# Reading an Interface: A Nanobody against the RelE Toxin

A lysine sits in a loop of this target, between a leucine and a run of nonpolar side chains on a nearby strand and helix. It offers a binder three things at once: a positive charge, a long greasy stem and exposed backbone. The question throughout is which side chains suit such a mixed surface.

The target is RelE from Alphaproteobacteria, the toxin half of a toxin-antitoxin pair. The binder is a nanobody, whose three variable loops, CDR1 to CDR3, do most of the touching.

Target, RelE toxin: MKIVRTRRYLKDLKRIRATEAKVAALHASIVANPAAGDVVIGLKGVRKIRFPLGNKGKSGGGRAVYLLMIGDDVAVMLKAYAKNEQADLSADDCKAIFSAIKEMTDD

Starting binder, nanobody: EVQLVESGGGLVQPGGSLRLSCTTSTSLSNVWYMGWYRQAPGKQRELVASIIHKRFRNYADSMKGRFTISRDNARNTVFLEMNNLTTEDTAVYYCNADVFLPSGRFRDYWGQGTQVTVSS

Modelled complex:
């Protein structure tokens, strides 16, 4: 299974201060069980998975959003956020996810 | 209200080929997901093929190598090319779309279906 990282995802990881160790563990868990994330209702193919997030201050888990393409053996990492910064995907998040996929098709 | 209209169904002999079309009333630039599903009598509706945006395709295992999904954005149409058809492919075929709305939300839409019959 190949992990493809979008520019937005990389910026998100920096914003939530995800450590390299936590990110590597997250990606390994997706490779080991690609369907482990919860299906995002209304965005077919997109899943949301929890991962531990080392942060300062109040504890909080991280969330990662990815597109799973079983036929291509690929997971495209679309977004990450801390549990304490939002509870679920917003309308702006859905717009950003759609835009990220458009950018990847390079047309 | 977004409408999906399937066409191209009909009667075909075993080993034959058929191309289904699904035309949307909205620009495909607003469509996240397009999928083809089928339902044979007495069976549950099953995924045949899907495409996310322009590129990311998925096929049910039994259709892999025989069926191809593609998009023509200029015509607001998604195609399913079906080759080497057998009687087991006889079903009503439905198109499905997740459409990005001006509200910033996605909504799920279905077409009315088109009959495909594979018979001598």
């Amino acid at each position: 299974m190949k992990i493809v990282r979008t520019r937005r995802y990389l910026k998100d990881l920096k914003r939530i201060r995800a450590t390299e160790a936590k990110v590597a563990a997250l990606h390994a868990s997706i490779v080991a069980n690609p369907a482990a994330g919860d299906v995002v209702i209304g965005l077919k193919g997109v899943r949301k998975i929890r991962f531990p997030l080392g942060n300062k201050g109040k504890s909080g888990g991280g969330r990662a959003v990815y597109l799973l393409m079983i036929g291509d053996d690929v997971a495209v990492m679309l977004k990450a956020y801390a549990k304490n910064e939002q509870a679920d995907l917003s309308a702006d998040d859905c717009k950003a996810i759609f835009s990220a996929i458009k950018e990847m098709t390079d047309d | 209200e977004v409408q999906l209209v399937e066409s191209g169904g009909g009667l075909v002999q075993p080993g034959g080929s058929l191309r289904l079309s699904c035309t949307t009333s909205t620009s495909l630039s607003n469509v996240w997901y397009m999928g083809w599903y089928r339902q044979a009598p007495g069976k549950q509706r099953e995924l045949v093929a899907s495409i996310i945006h322009k590129r990311f395709r998925n096929y049910a295992d039994s259709m892999k190598g025989r069926f191809t999904i593609s998009r023509d954005n200029a015509r607001n149409t998604v195609f399913l090319e079906m080759n080497n058809l057998t009687t087991e492919d006889t079903a009503v075929y439905y198109c499905n779309a997740d459409v990005f709305l001006p509200s910033g939300r996605f909504r799920d839409y279905w077409g009315q279906g088109t009959q495909v019959t594979v018979s001598s």

Residues are numbered sequentially along each chain, not by an antibody scheme. The lysine is K44 of the target; L43 precedes it, V46, L67 and M69 lie on strands, and F98 and I101 lie on a helix. The structures are predicted, and the verdicts on binding are computed from their interfaces; nothing here is measured. Each mutant is built on the running best and replaces it only if it is predicted to bind better. The starting binder has no reliably predicted placement on the target, so its contacts cannot be read.

## The Loop Tips of CDR3, CDR2 and CDR1

The first mutant carries S103R, in the binder's CDR3. What happens to predicted binding with S103R is that it goes down, so S103 stays. Neither version is placed reliably, so no contact explains the drop. The mutation swaps a small polar side chain for a long, positively charged one, and on a target rich in lysine and arginine, charge repulsion is a possible cause.

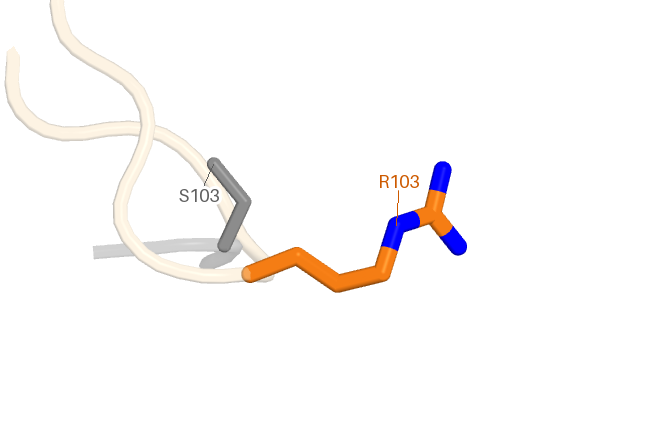
S103R in CDR3, with the old side chain in gray and the new one in orange; no target residue is close enough to be drawn. Each close-up shows one of several predicted models, with close polar atoms joined by dashes; the text goes by what most predictions agree on, which may be fewer bonds.

The next mutant carries I52D, in CDR2. The I52D change seems to hurt predicted binding, and the running best keeps I52. Again the contacts are unreadable before and after. Aspartate puts a negative charge where a nonpolar side chain was, which is probably costly if this position faces a greasy part of the target.

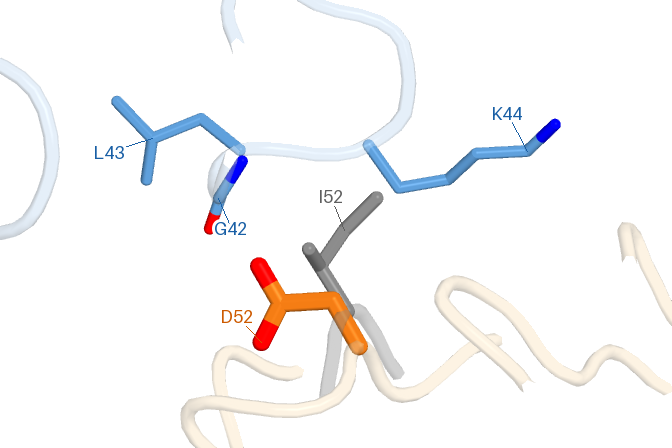
I52D in CDR2, with the old binder laid onto the new pose, near target residues G42, L43 and K44.

V31I comes next, in CDR1. V31I in the binder, when compared with the running best, produces equivalent predicted binding, and it is not carried forward. No dependable contacts exist for either side chain. Both are nonpolar and differ by a single carbon, so a small effect is unsurprising.

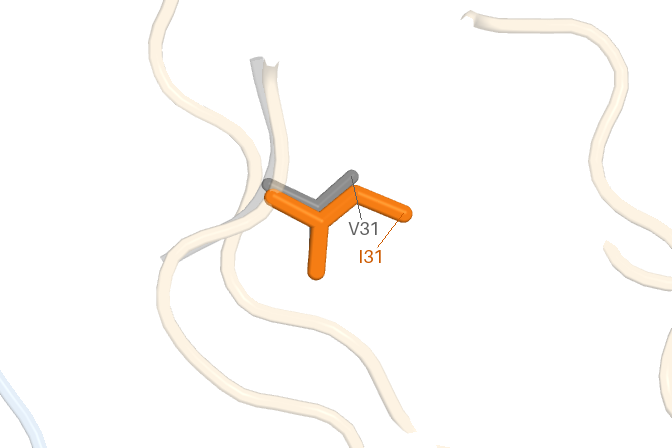
V31I in CDR1; no target residue is close enough to be drawn.

The following mutant carries S29A, also in CDR1. Our model estimates that S29A does not change binding, and S29 is retained. The mutation removes a hydroxyl group. With no trustworthy pose to consult, the most one can infer is that this hydroxyl is not essential in the starting binder.

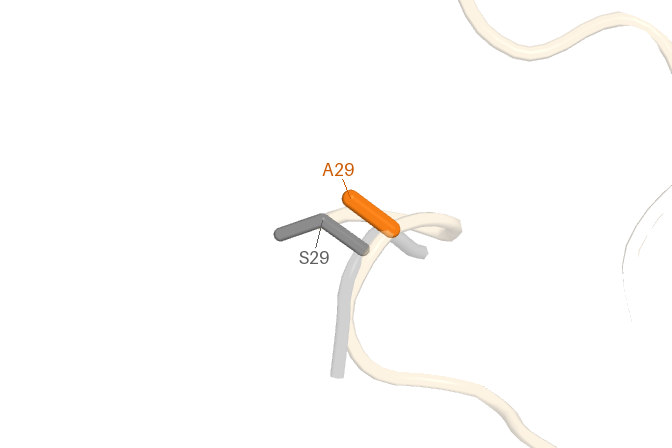
S29A in CDR1; no target residue is close enough to be drawn.

K54Y returns to CDR2. What happens to predicted binding with K54Y is that it stays put, and K54 remains in the running best. A flexible positive charge gives way to an aromatic ring, a substantial change in chemistry. The contacts remain unresolved in both versions and do not say why it makes so little difference.

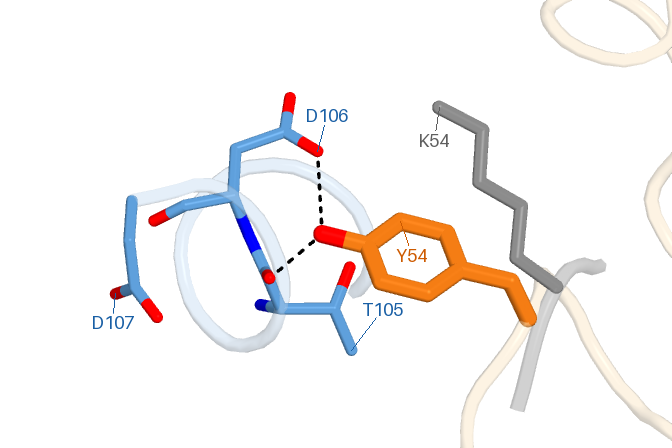
K54Y in CDR2, near target residues T105, D106 and D107.

The next mutant combines N30L in CDR1 with N58D in CDR2. The N30L and N58D changes together seem to hurt predicted binding, and neither is kept. One mutation trades a polar side chain for a greasy one; the other trades a neutral amide for a negative charge. Either could be responsible, and without readable contacts the pair cannot be separated.

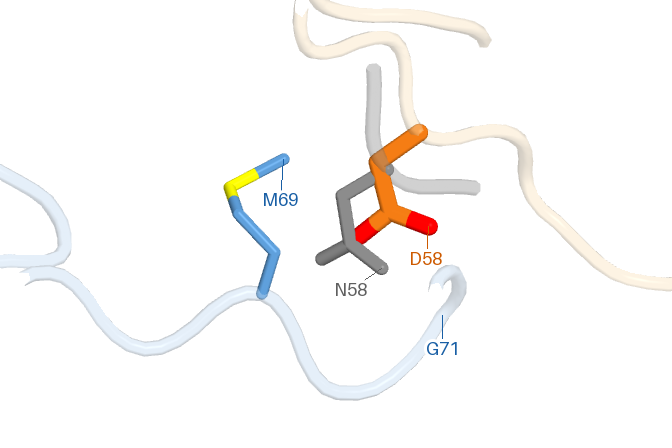
N58D in CDR2, near target residues M69 and G71.

## CDR1 and CDR3 at the Lysine Loop

Another double mutant carries Y33F in CDR1 and D98Q in CDR3. Y33F and D98Q in the binder, when compared with the running best, produce tighter predicted binding, and both are carried forward. The contacts now become readable. F33 lies against the target's K44, while the side chain of Q98 hydrogen-bonds to the backbone of G42 and K44 and also rests on K44. A neutral amide is well suited to pairing with backbone, which may contribute. The gain belongs to the pair, since neither mutation is tested alone.

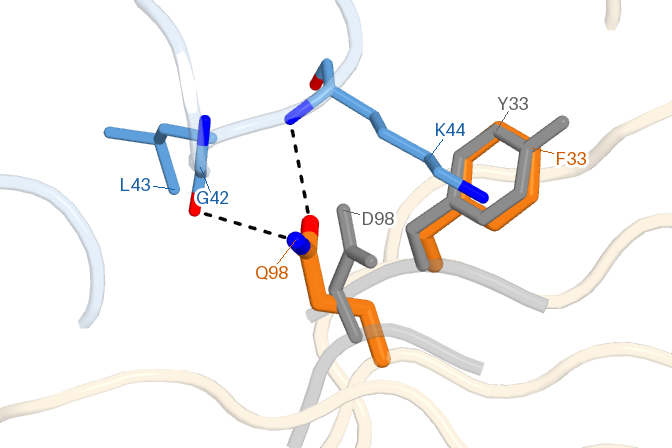
Y33F and D98Q, around target residues G42, L43 and K44.

F100Q, also in CDR3, is built on that new background. Our model estimates that F100Q boosts binding, and it joins the running best. F100 touches K95 and F98 on the target's helix; Q100 keeps only the contact with F98. The gain appears elsewhere: the side chain of the binder's R105 now hydrogen-bonds to the backbone of L89 and sits against S90. These new R105 contacts probably outweigh the one lost at position 100.

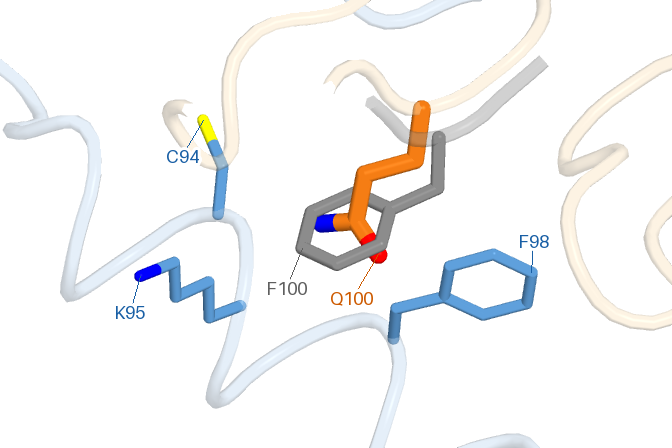
F100Q in CDR3, near target residues C94, K95 and F98.

## The Aromatic Side Chains of CDR1 and CDR3

The next mutant carries F33R, in CDR1. What happens to predicted binding with F33R is that it goes down sharply, and F33 stays. In the running best, F33 covers the target's K44. With arginine there, the model no longer settles on a dependable placement. Setting one positive charge against another is a likely reason.

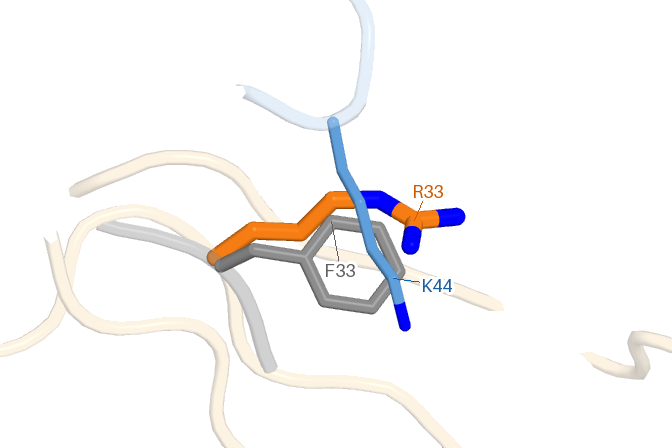
F33R in CDR1, laid onto the earlier design's pose, near target residue K44.

W32V changes the neighboring residue. The W32V change seems to hurt predicted binding badly, and W32 is retained. W32 touches L43, V46, I97, F98 and I101 of the target, and its side chain hydrogen-bonds to the backbone of K44. No reliable pose survives the mutation. Valine is much smaller and cannot form a side-chain hydrogen bond, which plausibly accounts for the loss.

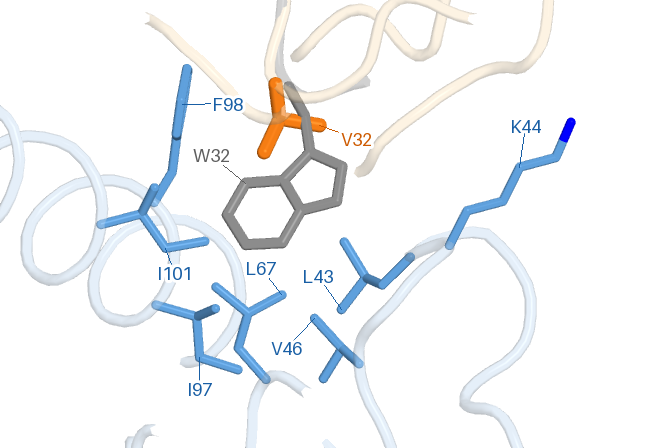
W32V in CDR1, near target residues L43, K44, V46, L67, I97, F98 and I101.

A double mutant now carries F33H in CDR1 and F106V in CDR3. F33H and F106V in the binder, when compared with the running best, produce far looser predicted binding, and both are dropped. F33 contacts K44, and F106 contacts L43, C94 and F98; with both changed, the placement is lost. Valine offers less nonpolar surface than phenylalanine, which may matter at position 106, but this mutant does not show how the damage divides.

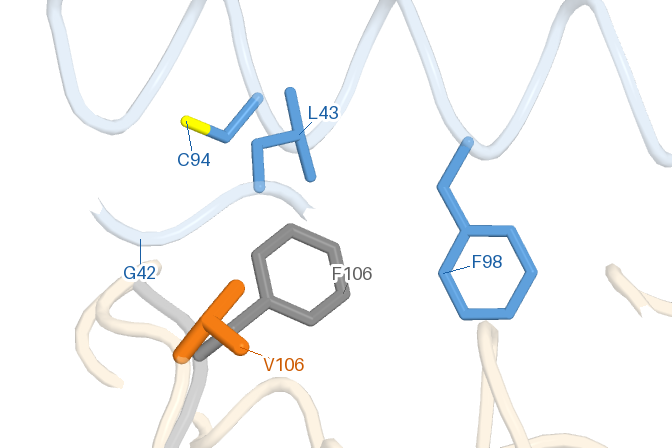
F106V in CDR3, laid onto the earlier design's pose, near target residues G42, L43, C94 and F98.

## CDR2 and CDR3 along the Target's Backbone

N58I lies in CDR2. Our model estimates that N58I greatly diminishes binding, so N58 stays. In the running best, N58 touches M69, and its side chain hydrogen-bonds to the backbone of the target's I70 and G71. The mutant has no dependable pose. Isoleucine can replace the bulk but not the hydrogen bonds, a likely source of the trouble.

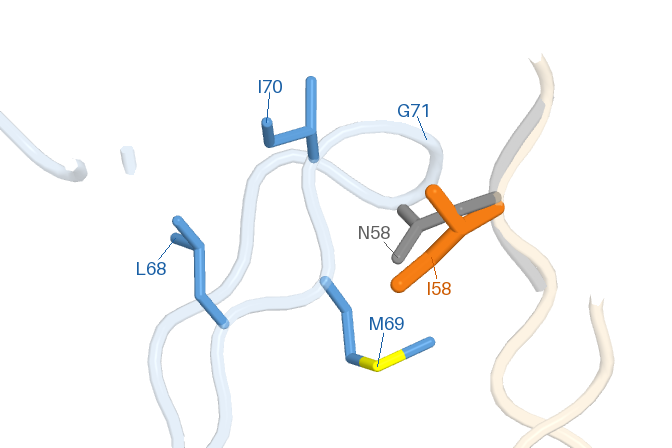
N58I in CDR2, laid onto the earlier design's pose, near target residues L68, M69, I70 and G71.

Q98I tests a CDR3 position on its own. What happens to predicted binding with Q98I is that it goes down by a large margin, and Q98 is kept. The glutamine's hydrogen bonds to the backbone of G42 and K44 disappear along with the confident placement. Isoleucine has no polar group with which to remake them, which probably explains the drop. The result supports Q98 in this background, though it does not reveal its share of the earlier paired gain.

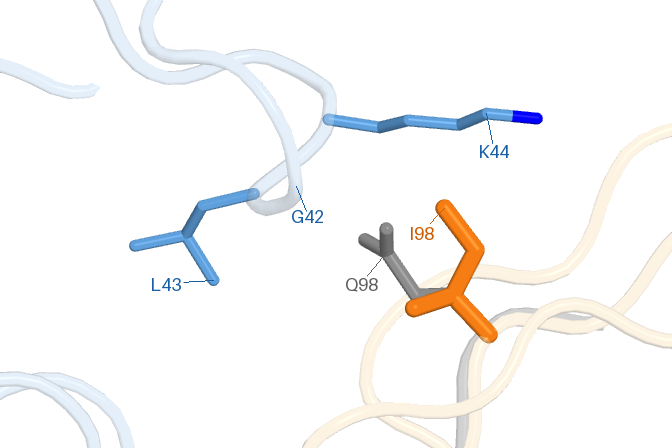
Q98I in CDR3, laid onto the earlier design's pose, near target residues G42, L43 and K44.

The next mutant pairs R57A in CDR2 with F106Y in CDR3. The R57A and F106Y changes together seem to hurt predicted binding severely, and neither is adopted. R57 hydrogen-bonds to the target's D72 through its own backbone, which alanine also possesses, so that contact alone does not explain the loss. F106Y adds a polar hydroxyl to a ring set against L43, C94 and F98, a possible penalty. The two effects remain tangled.

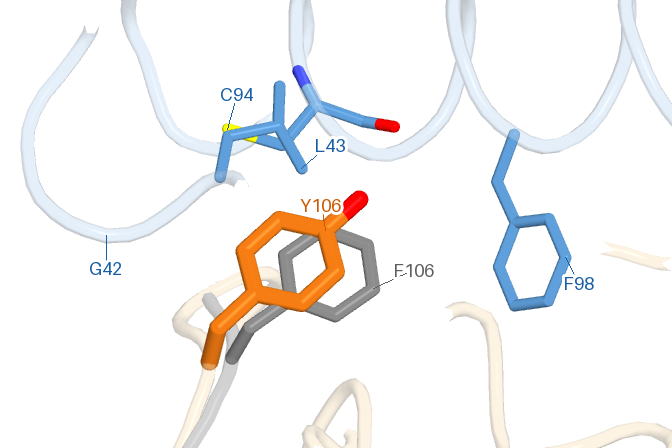
F106Y in CDR3, laid onto the earlier design's pose, near target residues G42, L43, C94 and F98.

## CDR2 and CDR1 over the Helix

H53Y is in CDR2. H53Y in the binder, when compared with the running best, produces tighter predicted binding, and it is carried forward. H53 already touches F98, I101, K102 and T105 of the target. Y53 keeps all four and adds D106, both by contact and by a hydrogen bond. The larger side chain, with its hydroxyl, probably makes this added reach possible.

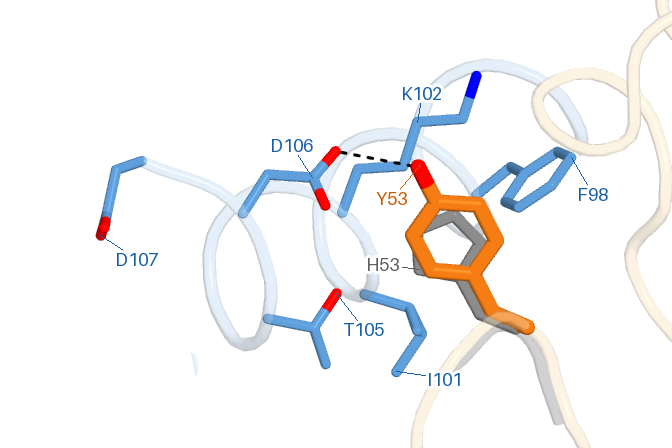
H53Y in CDR2, near target residues F98, I101, K102, T105, D106 and D107.

W32M revisits CDR1. Our model estimates that W32M diminishes binding, and W32 stays. Methionine still touches L43, F98 and I101, but the contacts with V46 and I97 are gone, as is the hydrogen bond to the backbone of K44. The binder's Y53 also loses its contacts with I101 and D106. Methionine is nonpolar but lacks tryptophan's broad ring and polar N–H group, a reasonable explanation for the partial loss.

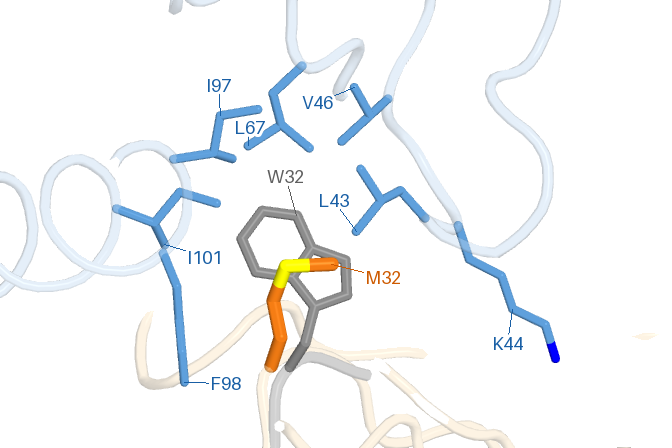
W32M in CDR1, near target residues L43, K44, V46, L67, I97, F98 and I101.

## The Final Complex

The overall best is the H53Y mutant, which carries Y33F, H53Y, D98Q and F100Q together. It is predicted to bind far better than the starting binder, with moderate confidence in its interface.

Final binder, nanobody: EVQLVESGGGLVQPGGSLRLSCTTSTSLSNVWFMGWYRQAPGKQRELVASIIYKRFRNYADSMKGRFTISRDNARNTVFLEMNNLTTEDTAVYYCNAQVQLPSGRFRDYWGQGTQVTVSS

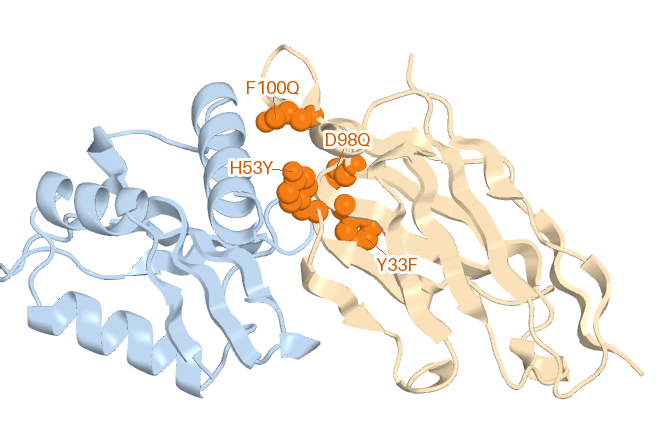
The whole final complex, with the target in pale blue, the binder in pale orange and the side chains that differ from the start as orange spheres.

## What This Target Wants from a Binder

The predictions favor a binder built around the target's K44 loop and the helix bearing F98 and I101. At position 32, tryptophan is the choice: valine and methionine both fall short. Position 33 favors an aromatic residue without charge. Arginine is strongly disfavored there, while histidine is tested only alongside another mutation.

Around K44, glutamine at 98 is favored over isoleucine, consistent with a need for hydrogen bonds to the loop's backbone. In the final model, Y37 and N96 also hydrogen-bond to K44, and D108 forms a salt bridge with it. At 100, glutamine is preferred to phenylalanine. Phenylalanine at 106 looks worth keeping, but both of its replacements come with a second mutation, so that advice is tentative.

CDR2 favors tyrosine at 53, reaching D106, and a nonpolar residue at 52, which meets L67 and M69 in the final model beside F56. K54 forms a modelled salt bridge with D106, yet K54Y makes no predicted difference in the starting binder, so its importance is open. Asparagine at 58 is clearly preferred to isoleucine, although its contacts are not among those seen in the final model.

The predictions advise against arginine at 33 or 103, aspartate at 52, and nonpolar side chains where the target's backbone offers hydrogen bonds. S29A and V31I appear neutral, but only in the starting binder, where no pose is reliable.